Editing a minibinder against a Chloroflexota FHA domain-containing protein

The target is an FHA domain-containing protein from Chloroflexota, possibly a single domain of it: MAGETRKFDHDTNPELTADPAIKPIDLGMPRPWRIALRLMDFQMQMIFDLGGTIVIGRAHPESGFYPDVDLGGFKGNEMGVSREHLYFKLDGDRVTVIDNGSANGTHLNGVWMKPHEAYPIRHGDEITLGLMKLQVELLTNPFF

The starting binder has 67 residues: MIKIEIEERKDEYGEEYIYLYASAEFSNVEIEIAKSMLEKLSDEMKKAMLKQAKLLVEYLEERRRKQ

Folding the sequences together gives this model.
């Protein structure tokens, strides 16, 4: 049991073997419980179970504000990301996103999002916060 | 208690990736980044990546306990 990965090699956690939660679940998925957020300019993704509301933005330590996903460490300020830019919200069995009145706006698949309105997210959607591009993957919850 | 594990893997095309796993009792966060990109990140960005994984898993764990 030397390997600690669940993707390419020996399994280190039985609940993560072959991880079918990485499969794309399309398409207005009724119960998207695991998501991947890919920061496209950095070829980096964060993968986690979505259980509620996640605030995306950039930290402002001087006021004590910290979002749940802090893009400040990845040039978020330079790319026009607001402190409280965007929410990801689990709304029943759907994932929605809401622009929180950001200074530079949010686009969903190239379309301007009206602030404070909820937009459904589908697998593979691209969300741009100012100039910061995120791609969203909705993955199978491994406990289905 | 947050457990942090870091592994290096090569995919079937030969590309090397670094995987950072942050896990707690009910929650986990995985960060995947190409090794070549990680090497281009400043030390401050690397610290931000680790900090982000820790904070996110702590947040998710707290929410799981409330549900």
């Amino acid at each position: 049991m030397a390997g600690e990965t669940r993707k390419f090699d020996h399994d280190t956690n039985p609940e993560l073997t072959a991880d079918p939660a990485i499969k794309p679940i399309d398409l207005g998925m009724p119960r998207p419980w695991r998501i991947a957020l890919r920061l496209m300019d950095f070829q980096m993704q964060m993968i986690f179970d979505l259980g509620g509301t996640i605030v995306i933005g950039r930290a402002h330590p001087e006021s004590g504000f910290y979002p749940d996903v802090d893009l400040g460490g990845f040039k978020g300020n330079e790319m026009g990301v607001s402190r409280e830019h965007l929410y990801f919200k689990l709304d029943g069995d759907r994932v929605t996103v809401i622009d929180n009145g950001s200074a530079n706006g949010t686009h969903l698949n190239g379309v301007w999002m009206k602030p404070h309105e909820a937009y459904p997210i589908r697998h593979g959607d691209e969300i741009t916060l100012g100039l910061m591009k995120l791609q969203v993957e909705l993955l199978t919850n491994p406990f289905f | 208690m947050i457990k942090i594990e870091i592994e290096e893997r090569k995919d079937e095309y030969g590309e090397e990736y670094i995987y950072l796993y942050a896990s707690a009792e009910f929650s986990n966060v995985e960060i995947e980044i190409a090794k070549s990109m990680l090497e281009k990140l400043s030390d401050e960005m690397k610290k931000a990546m680790l900090k982000q994984a820790k904070l996110l898993v702590e947040y998710l764990e707290e929410r799981r306990r409330k549900q």

The site centres on the target strand running from Q43 to D49. The binder's third strand pairs with it, backbone to backbone, while binder helix 2 lies across target M44, M46 and F48 and reaches the loop residues around D68. All structures and binding effects here are computed, not measured.

Step 1 is R64K, and with it the binder's predicted hold on the target is essentially unchanged. Neither side chain makes steady contact from this spot on helix 2, and both are positively charged. The starting design remains the parent sequence, the best so far and the base for the next edit.

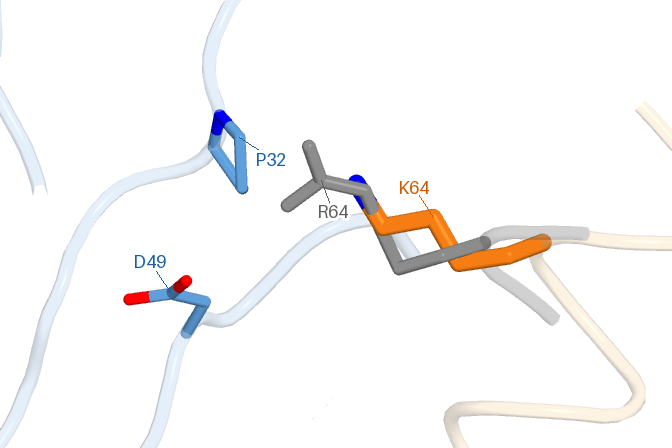
R64K near target P32 and D49, with the old side chain gray, the new one orange and target residues blue. Here and below, any dashes link polar atoms that lie close in one sampled model; the text follows the consensus of the predictions, so the two can differ.

When E7I is applied in step 2, binding should stay about the same. The glutamate on binder strand 1 only grazes target G3 and E4, and the isoleucine finds no lasting partner. The pose shifts, and the edit is not kept.

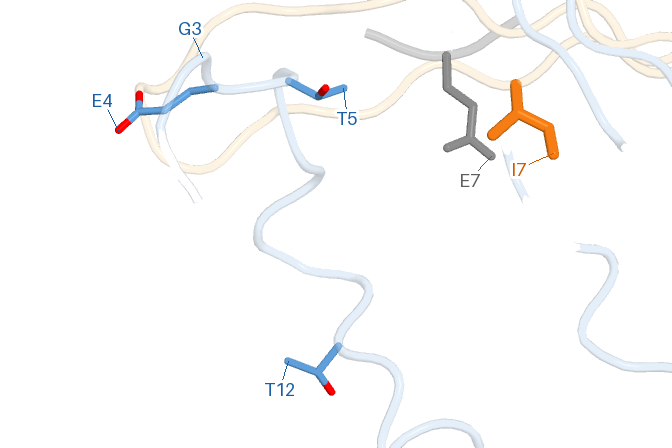
E7I with target G3, E4, T5 and T12.

Step 3 combines L56P and L60F, and the predicted verdict is a large loss. Both binder leucines rest on target F48, and the variant cannot be placed with confidence. Proline may break helix 2, or phenylalanine may crowd the site, but the effects cannot be separated. Both edits are dropped.

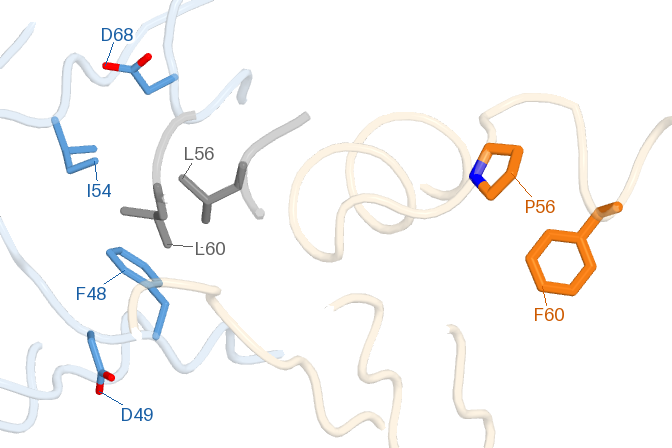
L56P and L60F laid onto the earlier pose, with target F48, D49, I54 and D68.

In step 4, Y21T gives a binder predicted to bind more strongly than the parent sequence. The contacts do not explain this, since neither residue on binder strand 2 steadily touches the target. The edit is carried forward.

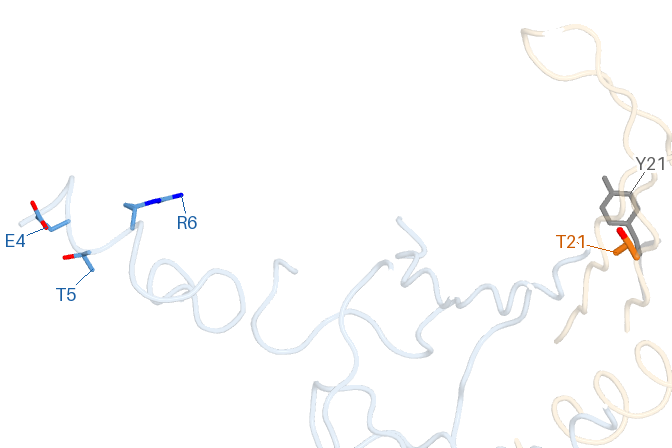
Y21T with target E4, T5 and R6.

With I33Y, step 5, the modelled hold loosens sharply. Binder I33 sits in the pairing strand against target M44, and with tyrosine there is no reliable pose. A large ring with a hydroxyl probably fits badly where a compact hydrocarbon serves, so isoleucine stays.

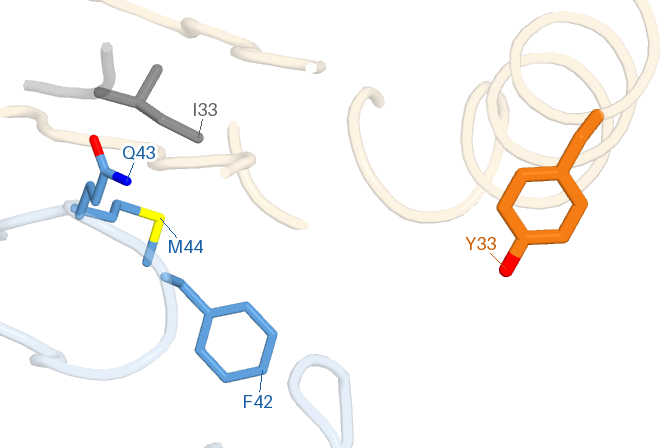
I33Y laid onto the earlier pose, with target F42, Q43 and M44.

When E30Y is applied in step 6, binding should weaken. In the current parent sequence, binder E30 forms a salt bridge with target R34, besides packing against target I47 and hydrogen bonding to its backbone. Tyrosine keeps the I47 contacts but loses the bridge, and binder N28 loses its hydrogen bond to R34 too. Letting go of that arginine is the likely cost, and the edit is discarded.

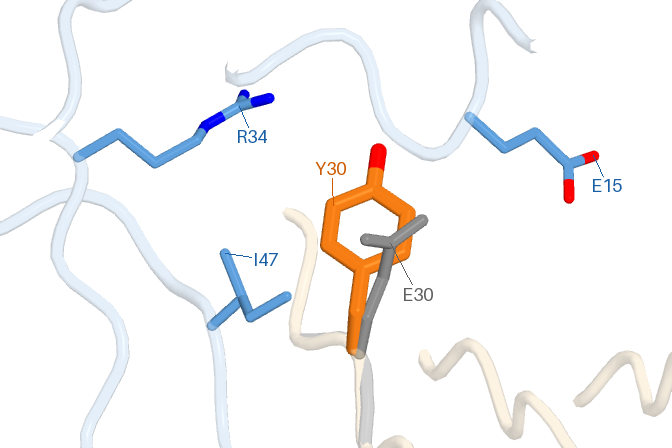
E30Y with target E15, R34 and I47, the old binder laid onto the new pose.

Step 7 pairs E30D with M37K, for a large predicted loss. No trustworthy pose emerges. Aspartate keeps the charge but may be too short to reach target R34, while lysine puts a charge where the methionine of binder helix 1 lies against target F42 and Q43. Either could be responsible, and neither is kept.

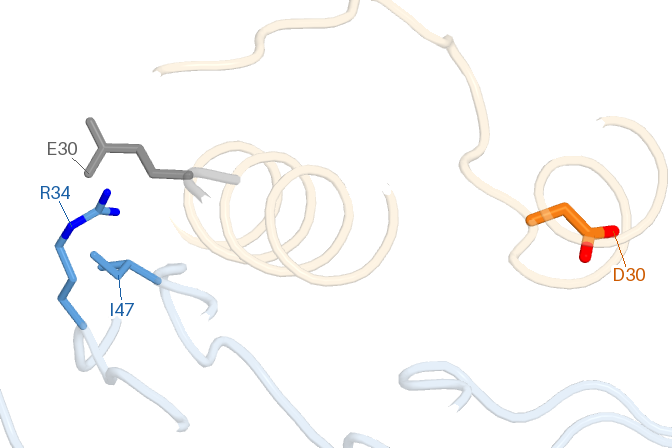
E30D laid onto the earlier pose, with target R34 and I47.

In step 8, the Y59K variant is expected to bind more strongly than the parent sequence. The tyrosine on helix 2 packs against target I54 and D68 and hydrogen bonds to the backbone of target T53. Lysine still lies against D68 but now forms a salt bridge with it, and hydrogen bonds to the backbone of target Y66 and P67. Binder R63 also gains a bridge to D68. A flexible, positive side chain seems to suit this loop's carboxylate and backbone carbonyls better than a ring does. Y59K joins the parent sequence.

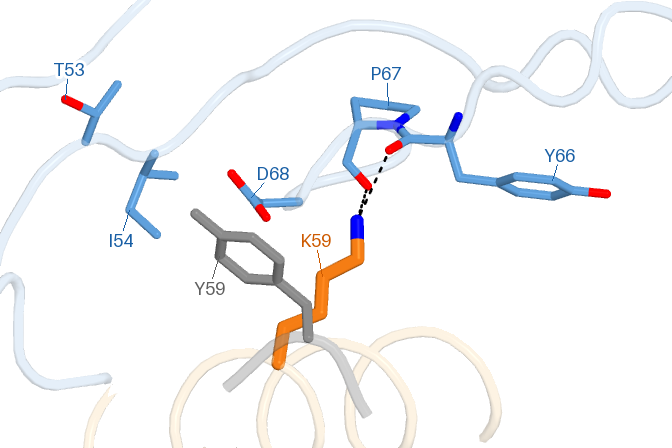
Y59K with target T53, I54, Y66, P67 and D68.

With I31S and A48F together, step 9, the predicted hold becomes far looser. Binder I31 packs against target M44 and M46, and binder A48 against target G73 and F74, whereas the variant has no dependable pose. Serine would strip away hydrophobic surface and phenylalanine could overfill a close fit, though neither is tested alone. Both are left behind.

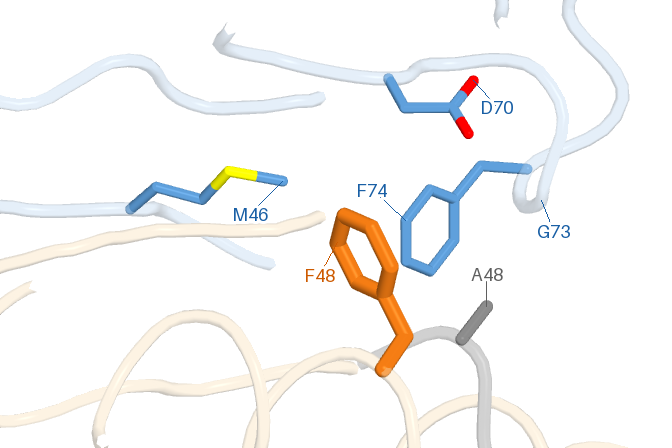
A48F laid onto the earlier pose, with target M46, D70, G73 and F74.

When E12P is applied in step 10, binding should persist much as before. This binder loop position has no steady contact as either glutamate or proline, and the parent sequence stands.

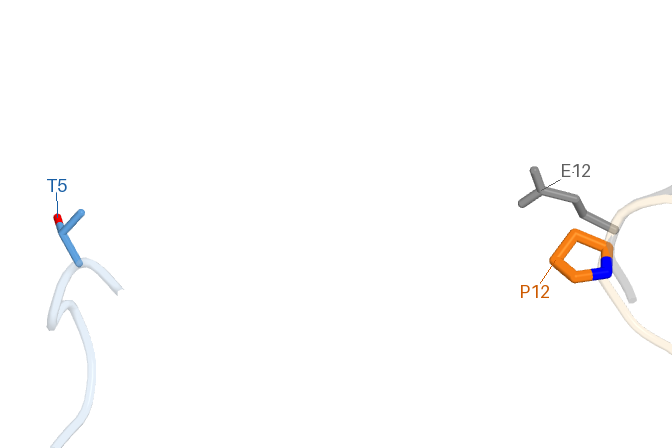
E12P with target T5.

Step 11 brings A34T and R64K, and the predicted verdict is a gain. Binder A34 only brushes target Q43. Threonine packs against it, hydrogen bonds to it and adds a backbone-to-backbone hydrogen bond, extending the strand pairing. That fits a β-branched residue's preference for strands. At binder position 64, a glancing contact with target D49 disappears. Since R64K alone was neutral on the starting design, A34T is the likelier cause. Both are carried forward.

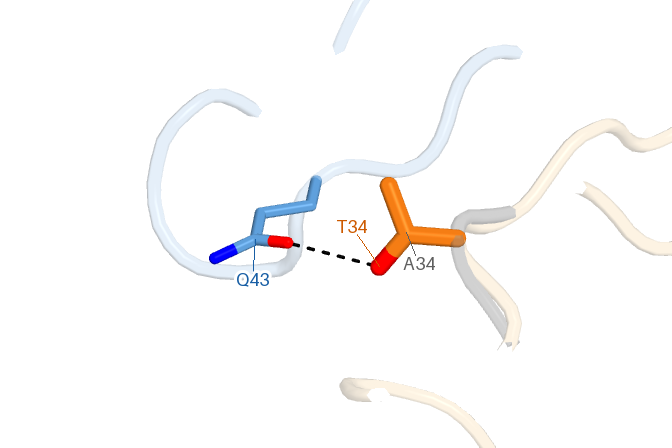
A34T with target Q43, the old binder laid onto the new pose.

In step 12, the E15N variant is predicted to bind about as strongly as the parent sequence. Neither side chain engages the target from binder strand 2, and the edit is not adopted.

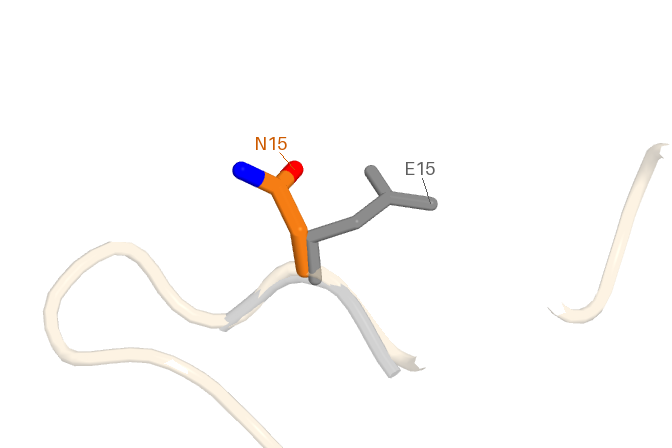
E15N, with no target residue close enough to draw.

With E12P on the updated parent sequence, step 13, the computed hold is again about the same. The binder loop residue still has no steady partner, and glutamate stays.

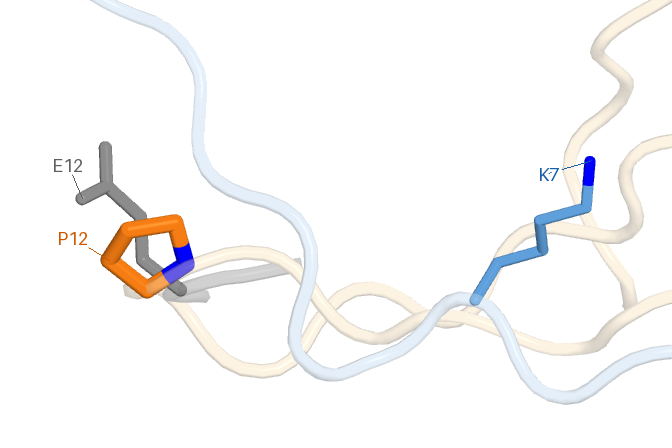
E12P with target K7.

When E7Y and M45S are applied in step 14, binding should weaken. Binder position 7 makes no steady contact before or after. On helix 2, binder M45 packs against target F42 and K75, and serine trades this for a hydrogen bond to the backbone of target G73. The pose shifts, breaking binder E30's bridge to target R34 and binder A48's contact with target F74. Lost methionine packing is a plausible cause, but E7Y cannot be excluded, especially as E7I also moved the pose. Neither edit is kept.

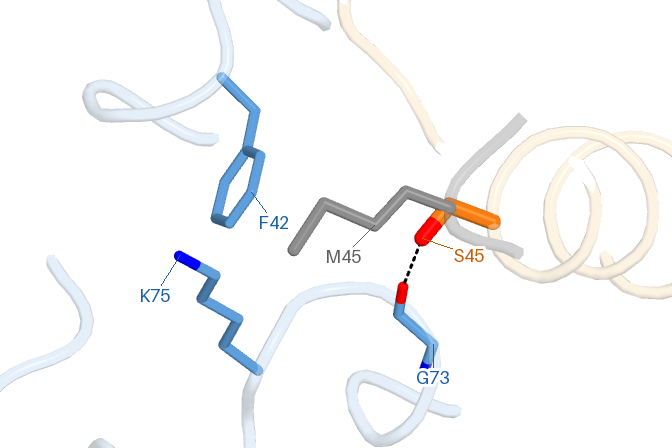
M45S with target F42, G73 and K75.

Step 15 combines E12P and N28T, with a neutral predicted verdict. The proline again has no steady contact. Binder N28 hydrogen bonds to target R34, while threonine only skims target R34, I47, F48 and D49. Binder K64 gains a salt bridge to target D49, and binder A48 slips off target F74. These changes may offset one another, and the parent sequence is retained.

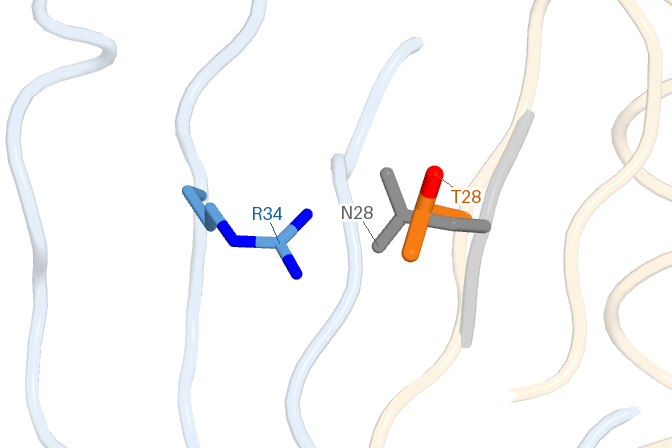
N28T with target R34.

In step 16, the Y13N variant is expected to match the parent sequence. Neither residue reaches the target steadily from this binder loop, and the edit is set aside.

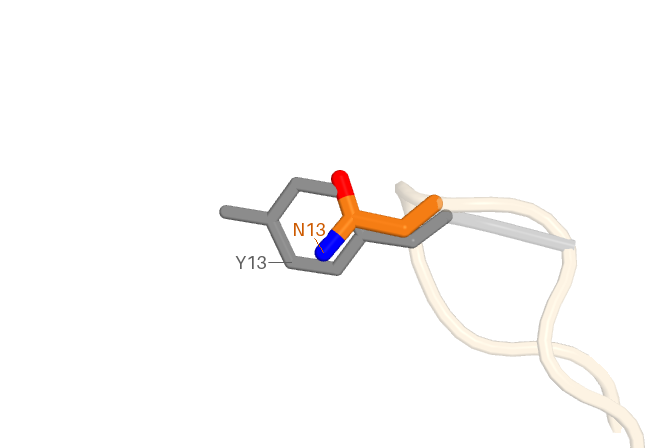
Y13N, with no target residue close enough to draw.

With Y13N and L41F, step 17, the predicted hold is about unchanged. Binder position 13 stays out of contact. Binder L41, in a loop, just grazes target F42, whereas phenylalanine packs against target F42, M44 and F74. However, binder M45 loses its contact with target K75, which may cancel the benefit. Neither edit is adopted.

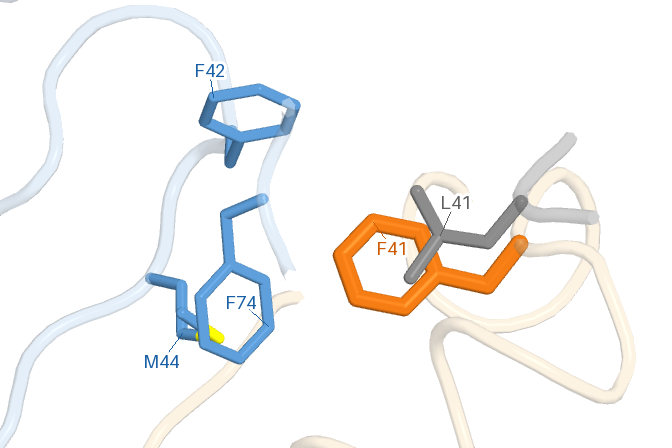
L41F with target F42, M44 and F74.

The best design is therefore the one from step 11, carrying Y21T, A34T, Y59K and R64K. It has a confidently modelled interface and is predicted to bind far better than the start: MIKIEIEERKDEYGEEYIYLTASAEFSNVEIEITKSMLEKLSDEMKKAMLKQAKLLVEKLEERKRKQ

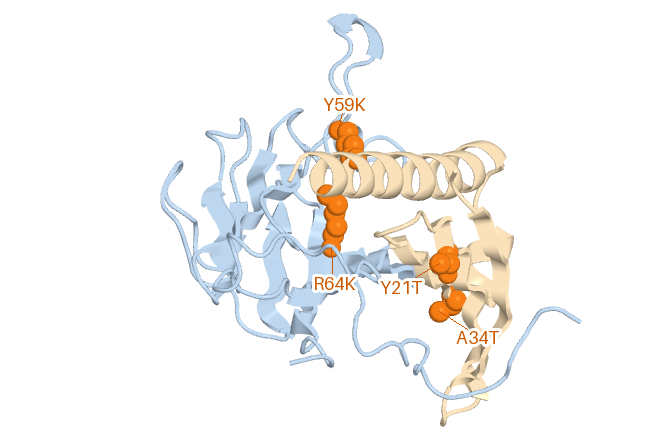
The final complex, with the target pale blue, the binder pale orange and the side chains that differ from the start as orange spheres.

For this target, the predictions favor a binder strand that pairs with target Q43, Q45 and I47, using T34, E32 and E30. The threonine extends the pairing, and the glutamate at 30 adds a salt bridge to target R34. Between them, binder I31 and I33 supply compact hydrophobic side chains for target M44 and M46.

Along the helices, the favored design keeps binder M37, M45 and M49 against the patch formed by target F42, M44 and F74, a small A48 beside target G73, and leucines at 56 and 60 on target F48. Toward target D68, the predictions favor polar partners: binder Q52 for the loop's backbone, and positive K59 and R63 for the acid. They also favor threonine over tyrosine at binder position 21, for reasons the contacts do not reveal.

The predictions argue against tyrosine at binder position 30 or 33. Paired edits suggest, less firmly, avoiding proline within helix 2, bulk at 48 or 60, a shorter acid at 30, and polar replacements at 31, 37 or 45. The substitutions tried at binder positions 12, 13 and 15, which lack steady target contacts, make little predicted difference.